Designing a minibinder for Arabidopsis PRE4

Our target is PRE4, a transcription factor from Arabidopsis thaliana. The site lies mostly along its helices, where a long hydrophobic surface of leucine, isoleucine and valine is interspersed with polar and charged residues.

Here is the target sequence: MSSRKSRSRQTGASMITDEQINDLVLQLHRLLPELANNRRSGKVSASRVLQETCSYIRNLSKEVDDLSERLSQLLESTDSAQAALIRSLLMQ

And here is our starting binder, with 66 residues and three helices: NPARTVEDWRRKMQGFADRELSKTSDPELRAAIRAAYERRVGPLERIVAALERNGSPPARAALAAA

Predicted complex (target, then binder):
Amino acid sequence: MSSRKSRSRQTGASMITDEQINDLVLQLHRLLPELANNRRSGKVSASRVLQETCSYIRNLSKEVDDLSERLSQLLESTDSAQAALIRSLLMQ
Amino acid sequence: NPARTVEDWRRKMQGFADRELSKTSDPELRAAIRAAYERRVGPLERIVAALERNGSPPARAALAAA
């Protein structure tokens, strides 16, 4: 066992970028409880965290679109039964 | 015109809420609608803001893909 693994010789710009990415991953774990509770969180790459974050954003955006579409349909009705449906939708 | 800033996302999401709010004058129903949107928009805005604030190439790519 004679060889010694040398340390990374990254430039200052590269180290700053790595630090920025590490900080982002930590912040996203705090903002996304699902990621923070994941047993793989300590071994998850930055790429995977960002991919899951993008999926989360898309899912929330879709929820807003779906809420708006269903509210538009229900709010156009004058039926009192639709008021109950609106309240049920808003509690979800 | 991609939604790449917190301001762009905020404007887009506020537009969705305002459109539905314009369809009723019932104060209690309007409050419930606002709360339902805020439960979803709040977390979304915080995540988008974090990506924008970071500004690294991967963060910018994630915003563009979302």
């Amino acid at each position: 066992m004679s060889s010694r693994k040398s340390r990374s010789r990254q430039t200052g710009a590269s180290m700053i970028t790595d630090e920025q990415i590490n900080d982002l991953v930590l912040q996203l774990h705090r903002l996304l409880p699902e990621l923070a509770n994941n047993r793989r969180s300590g071994k998850v790459s930055a790429s995977r965290v960002l991919q899951e974050t993008c999926s989360y954003i898309r899912n929330l955006s879709k929820e807003v679109d779906d809420l708006s579409e269903r509210l538009s349909q229900l709010l156009e009705s004058t039926d009192s039964a639709q008021a109950a449906l609106i309240r049920s939708l808003l509690m979800q | 015109n991609p939604a790449r800033t917190v301001e762009d996302w905020r404007r887009k999401m506020q537009g969705f809420a305002d459109r539905e709010l314009s369809k009723t004058s019932d104060p209690e129903l309007r409050a419930a609608i606002r709360a339902a949107y805020e439960r979803r928009v709040g977390p979304l805005e915080r995540i988008v803001a974090a990506l924008e604030r970071n500004g690294s190439p991967p963060a910018r790519a994630a915003l563009a893909a979302a």

At the outset, the binder's first helix lies along the target from I57 to L75, its second reaches from target L90 to Q20, and its third meets target I21 and R58. Each candidate adds mutations to the parent, meaning the best design so far, and is compared with it. All the structures and binding effects I describe are computed predictions, not laboratory measurements.

(1) We begin with F16K, A32E and Y37F. Per the model, binding moves upward relative to the starting design. In the binder's first helix, K16 keeps the phenylalanine's contact with target V64 and adds a salt bridge to target D65. In the second, E32 pairs with target R87, where alanine only grazed L90. F37 loses the hydrogen bond to target S68, which binder E20 picks up. The complementary charges plausibly help, though we cannot separate the three effects. This becomes the parent.

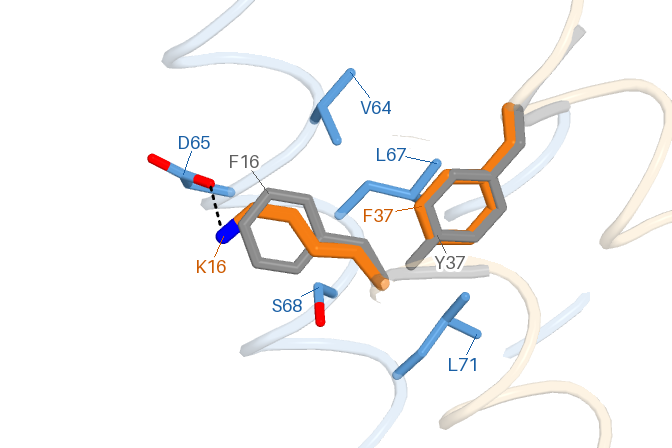
Y37F and F16K beside target V64, D65 and S68, with old side chains gray, new ones orange and target residues blue. In every panel, a dashed line is a polar contact in that particular model; the description keeps to bonds found in a majority of the models.

(2) With E20V, F37Y and A50V, affinity for the target will probably increase. V20, in the first helix, gives up glutamate's hydrogen bonds to target S68 and S72 but stays against S68 and L71. In the second helix, Y37 recovers its bond to target S68, and V50 reaches target L28 as well as Q27. Both valines put a nonpolar side chain beside a leucine, which may outweigh the lost bonds. We carry all three forward.

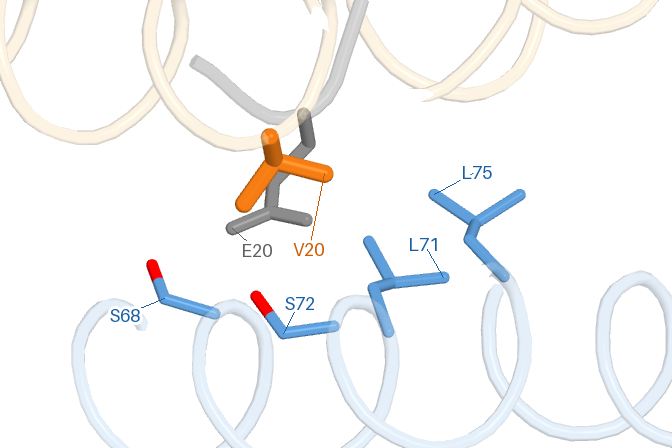
E20V beside target S68, L71, S72 and L75.

(3) Now, when it comes to P43F, V48W and A65I, predicted binding gets much worse. In the second helix, F43 lies against target L31, L32, Y56 and L60, where proline made little contact, and W48 newly reaches target I57. In the third, I65 trades a backbone hydrogen bond to target R58 for contact with C54, I57 and R58. Meanwhile, binder I33, R39 and R40 lose contacts, so the added bulk may unseat the second helix. We keep the parent.

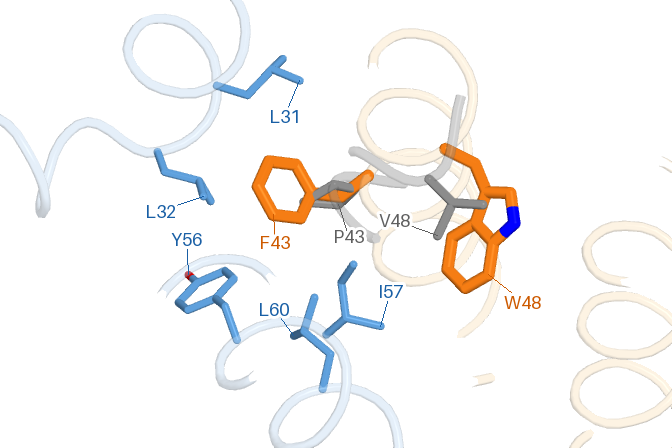
P43F and V48W with target L31, L32, Y56, I57 and L60.

(4) The variant with A3V, A65L and A66V roughly keeps its predicted affinity. Binder position 3 stays clear of the target. At the far end, L65 exchanges the backbone hydrogen bond to target R58 for packing against C54 and R58, while V66 has less contact with target I57 than alanine did. Small gains and losses may cancel, and the parent stands.

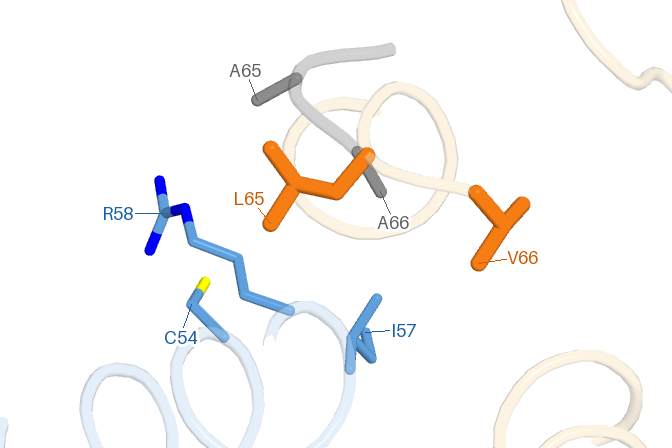
A65L and A66V near target C54, I57 and R58, with the old binder laid onto the new pose.

(5) Next comes the variant with W9A, E32D and L44V. The predicted verdict is a roughly equivalent binder. All three side chains shrink: A9, in the first helix, nearly lets go of target I57, D32 loses the salt bridge to target R87, and V44, in the second helix, keeps target I57 but not L60. Binder V6 and M13 now meet I57 and L60 respectively, perhaps compensating. Nothing is carried forward.

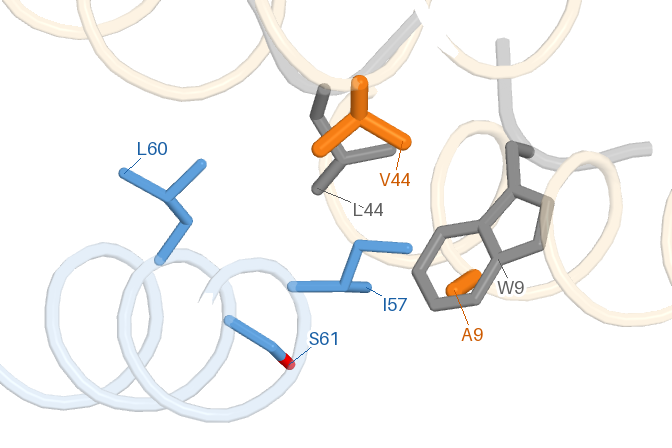
L44V and W9A beside target I57, L60 and S61.

(6) After W9F and T24V, modelled binding moves downward relative to the parent. F9 loses the tryptophan's contact with target I57, while V24, in the loop after the first helix, rests on target L75 as threonine did. Binder K23 also loses a salt bridge to target E76. Since the candidate with alanine at position 9 held level, a smaller side chain there is not a sufficient explanation. The parent stays.

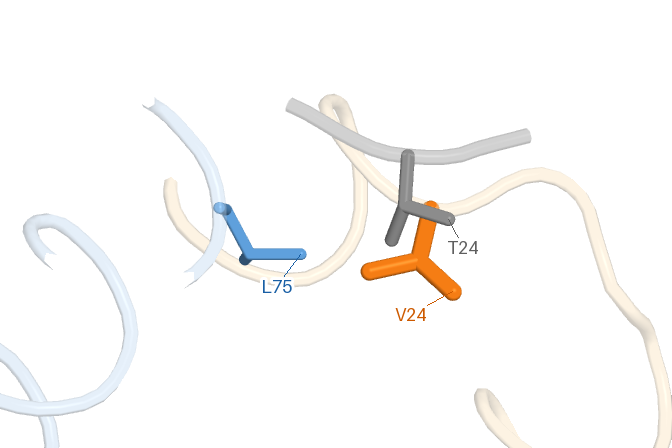
T24V next to target L75.

(7) If we pair T24V with A65L, affinity is expected to increase. V24 offers target L75 a methyl group in place of a hydroxyl, and L65 again swaps its backbone hydrogen bond for packing against target C54 and R58. Binder L29 and I33 also settle onto target I86. The extra nonpolar contact may help, but each mutation has appeared with other partners without a gain, so neither earns sole credit. This is our new parent.

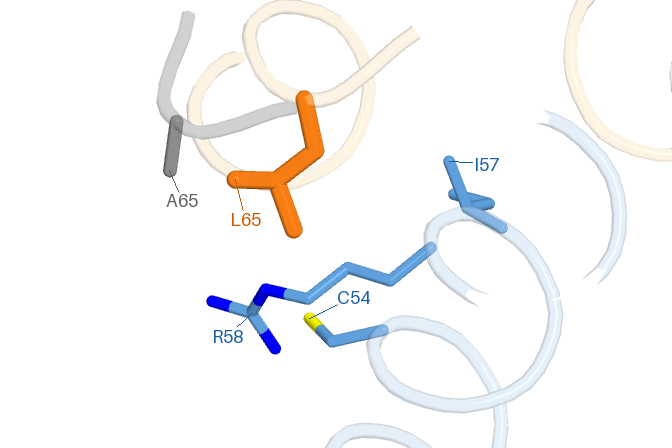
A65L near target C54, I57 and R58, with the old binder superimposed on the new pose.

(8) Turning to V50M, A59Y and A66I, computed binding gets far worse. M50 keeps target L28 but loses Q27, and I66 makes fuller contact with target I57. In the third helix, position 59 leaves target L24 for L28, L32, L35 and L50, hydrogen bonding to the L28 backbone. Farther away, binder R40 loses its salt bridge to target E63. I suspect that accommodating the larger residues shifts the binder. We set these aside.

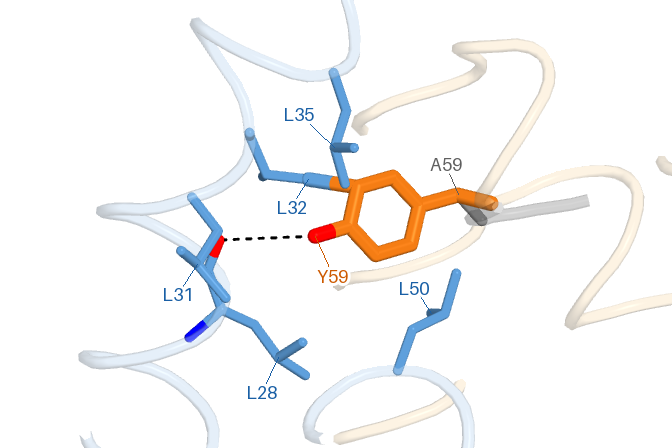
A59Y among target L28, L32, L35 and L50, with the old binder laid onto the new pose.

(9) The M13Q, L44E and A64L variant loses affinity in the prediction. Binder position 13 remains marginal, and 64 still has no stable contact. L44 sat against target I57 and L60, whereas E44 keeps I57, drops L60 and hydrogen bonds to target S61. Placing a charge on this hydrophobic patch may cost more than that bond repays. The parent is unchanged.

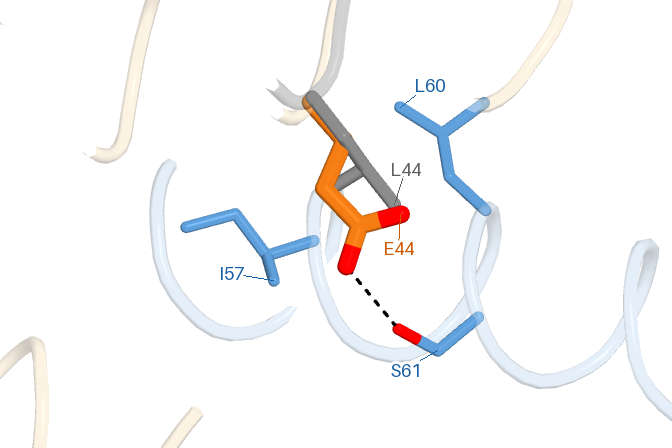
L44E beside target I57, L60 and S61.

(10) Consider the candidate with K16D, V20T and A36V. The model's verdict is an impaired binder. K16 formed a salt bridge with target D65, and D16 instead brings two negative charges together. The more polar T20 retains target L71 but not S68, while V36 stays on target L90. Repulsion is a likely contributor, even though binder K12 steps in to pair with D65. Binder R40 also loses its bridge to target E63. We keep none of these.

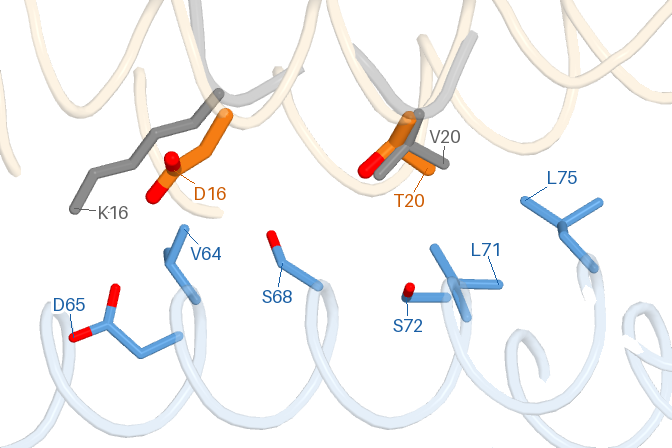
V20T and K16D with target V64, D65, S68 and L71.

(11) Per the model, binding after N1Q, L29E and A62L falls below the parent's. Binder position 1 stays off the interface. In the second helix, L29 covered target A83, I86 and R87, but E29 rests only on A83, hydrogen bonding to the backbone there and at Q82. In the third, L62 presses against target T53, C54 and I57, where alanine had little contact. Uncovering I86 may hurt, though L62 could also contribute. The parent remains.

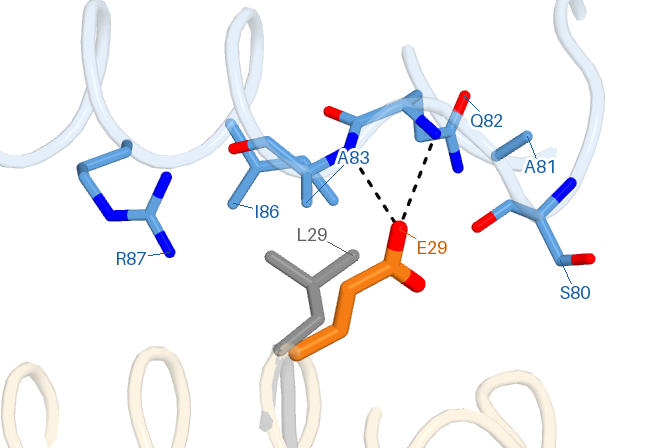
L29E near target Q82, A83, I86 and R87.

(12) With L51V and A62L, affinity will probably decrease. Shortening L51, in the second helix, removes its contact with target L28 and leaves it just brushing L24. This time L62 meets target I16 and L50, quite different partners from before, and binder L44 and I47 lose hydrophobic contacts. That suggests the binder sits differently, at some cost to its central packing. Neither mutation is kept.

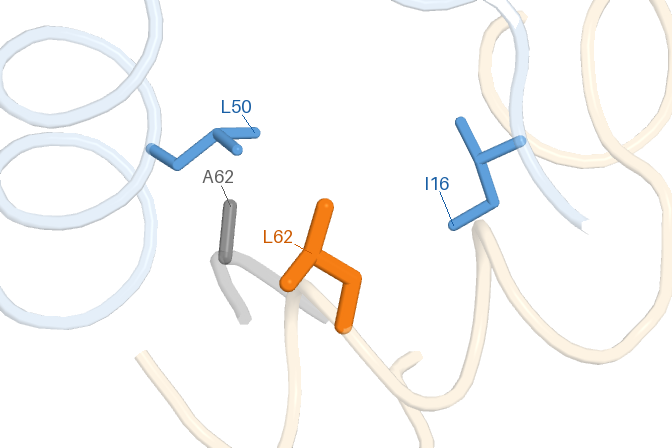
A62L beside target I16 and L50, with the old binder overlaid on the new pose.

(13) As for M13Q, A61R and A66V, predicted binding stays about where it was. Q13 skims target V64 much as methionine did, position 61 in the third helix makes no lasting contact, and V66 sits more firmly on target I57. These positions seem peripheral enough to tolerate the changes. We stay with the parent.

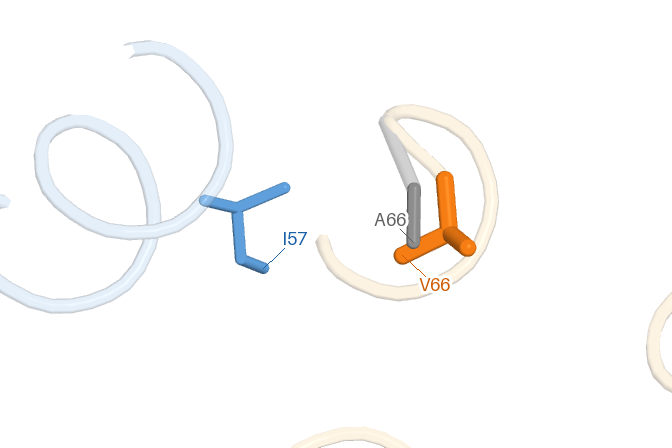
A66V next to target I57.

(14) The variant carrying L29I, A36S and Y37F is predicted to lose affinity. All three lie in the second helix. I29 keeps target A83 and I86 but loses R87, S36 brings a polar group to target L90, and F37 retains its hydrophobic neighbors without the hydrogen bond to target S68. Any of these might matter, but Y37F was also part of the gain in candidate 1, so that bond does not appear indispensable. The parent holds.

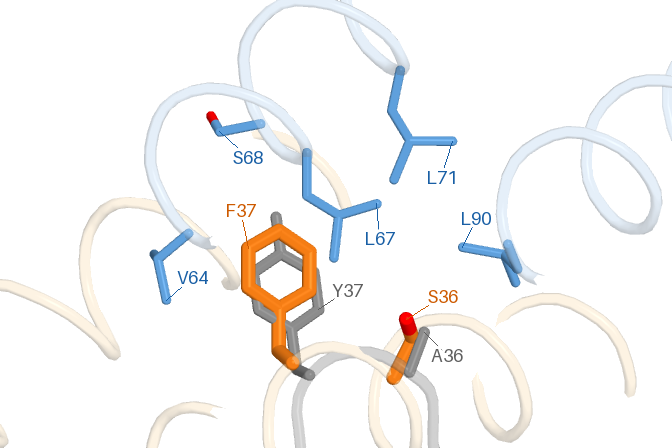
Y37F and A36S with target V64, L67, S68, L71 and L90.

(15) Now take Y37M, N54M and P58I. The computed verdict is a severely impaired binder. Y37 lay against target V64, L67 and L71 and bonded to S68, whereas M37 hardly engages that patch. At the end of the second helix, M54 keeps target L24 but loses asparagine's hydrogen bonds with Q20. In the third, I58 keeps target L50 but loses I21. Loosening several separate anchors together could explain so large a drop. We retain the parent.

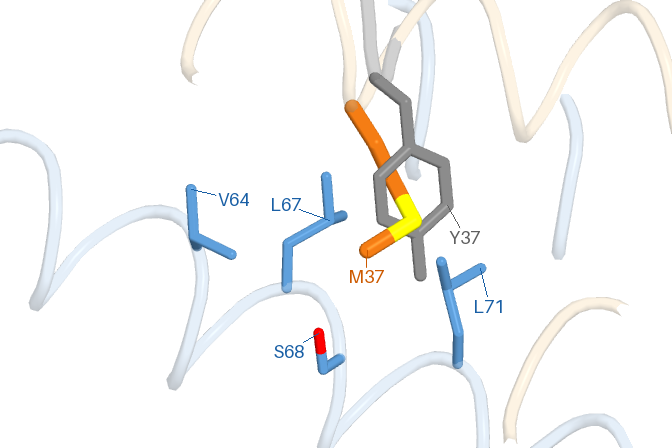
Y37M beside target V64, L67, S68 and L71.

(16) Following R39T and L65E, modelled binding moves slightly downward. In the second helix, R39 only brushed target L90, and T39 has no stable contact. E65 stays on target C54 and replaces leucine's packing against R58 with a salt bridge. The charges match, but binder L44, R46 and P58 lose contacts, which may offset any benefit. These mutations are left behind.

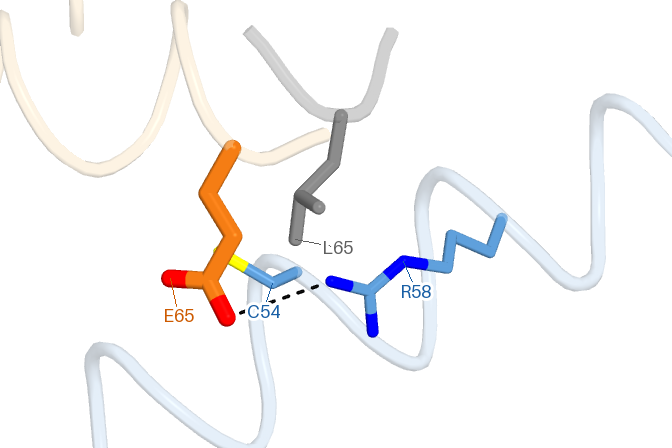
L65E near target C54 and R58, with the old binder laid onto the new pose.

(17) In the case of E32Y, A36Y and R40Y, all in the second helix, affinity is expected to decrease. Y32 still touches target R87 and Y40 still touches target E63, but both salt bridges are gone, as is position 40's contact with target L60. Y36 reaches target L67 as well as L90. The rings seem a poor exchange for the charge pairs, even with binder D26 and E28 now pairing with R87. The parent stands.

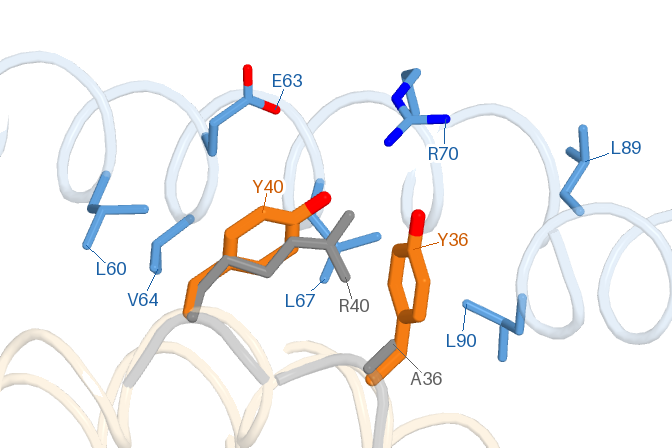
R40Y and A36Y with target L60, E63, V64, L67 and L90.

The best design overall is therefore candidate 7, which is predicted to bind far better than the start, with a confidently modelled interface. It carries F16K, E20V, T24V, A32E, A50V and A65L.

Here is its sequence: NPARTVEDWRRKMQGKADRVLSKVSDPELRAEIRAAYERRVGPLERIVAVLERNGSPPARAALALA

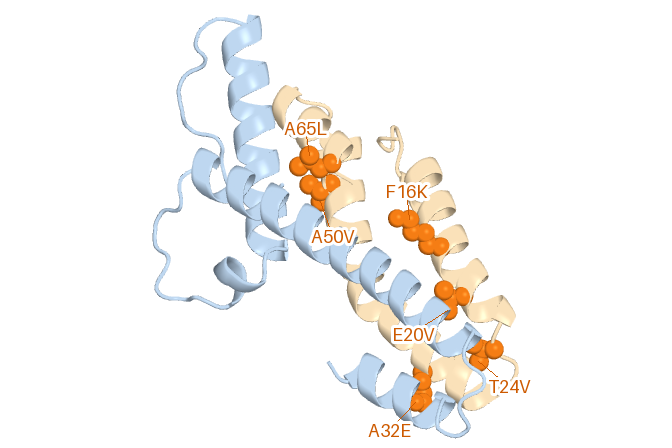
The whole final complex, with the target pale blue, the binder pale orange and side chains that differ from the start as orange spheres.

So what does PRE4 want from a binder? The mutations came in groups, so preferences at single positions are inferences. The predictions favor a largely nonpolar face on the second helix: L29 and I33 against target I86, a small A36 against L90, an aromatic ring at 37 over V64, L67 and L71, L44 and I47 around I57, and V50 and L51 at L28. Modest aliphatic residues extend that surface, with V20 and V24 at target L71 and L75, and L65 at target C54 and R58.

Around it, they favor matched polar partners: lysine at 16 for target D65, glutamate at 32 for target R87, arginine at 40 for target E63, and asparagine at 54 for target Q20. They disfavor designs with an acid facing target D65, charges at hydrophobic binder positions 29 and 44, or bulky replacements at 43, 48, 59 and 62. In these models, a larger side chain often gains contacts of its own while the rest of the interface loses some, so judge each mutation by the whole interface.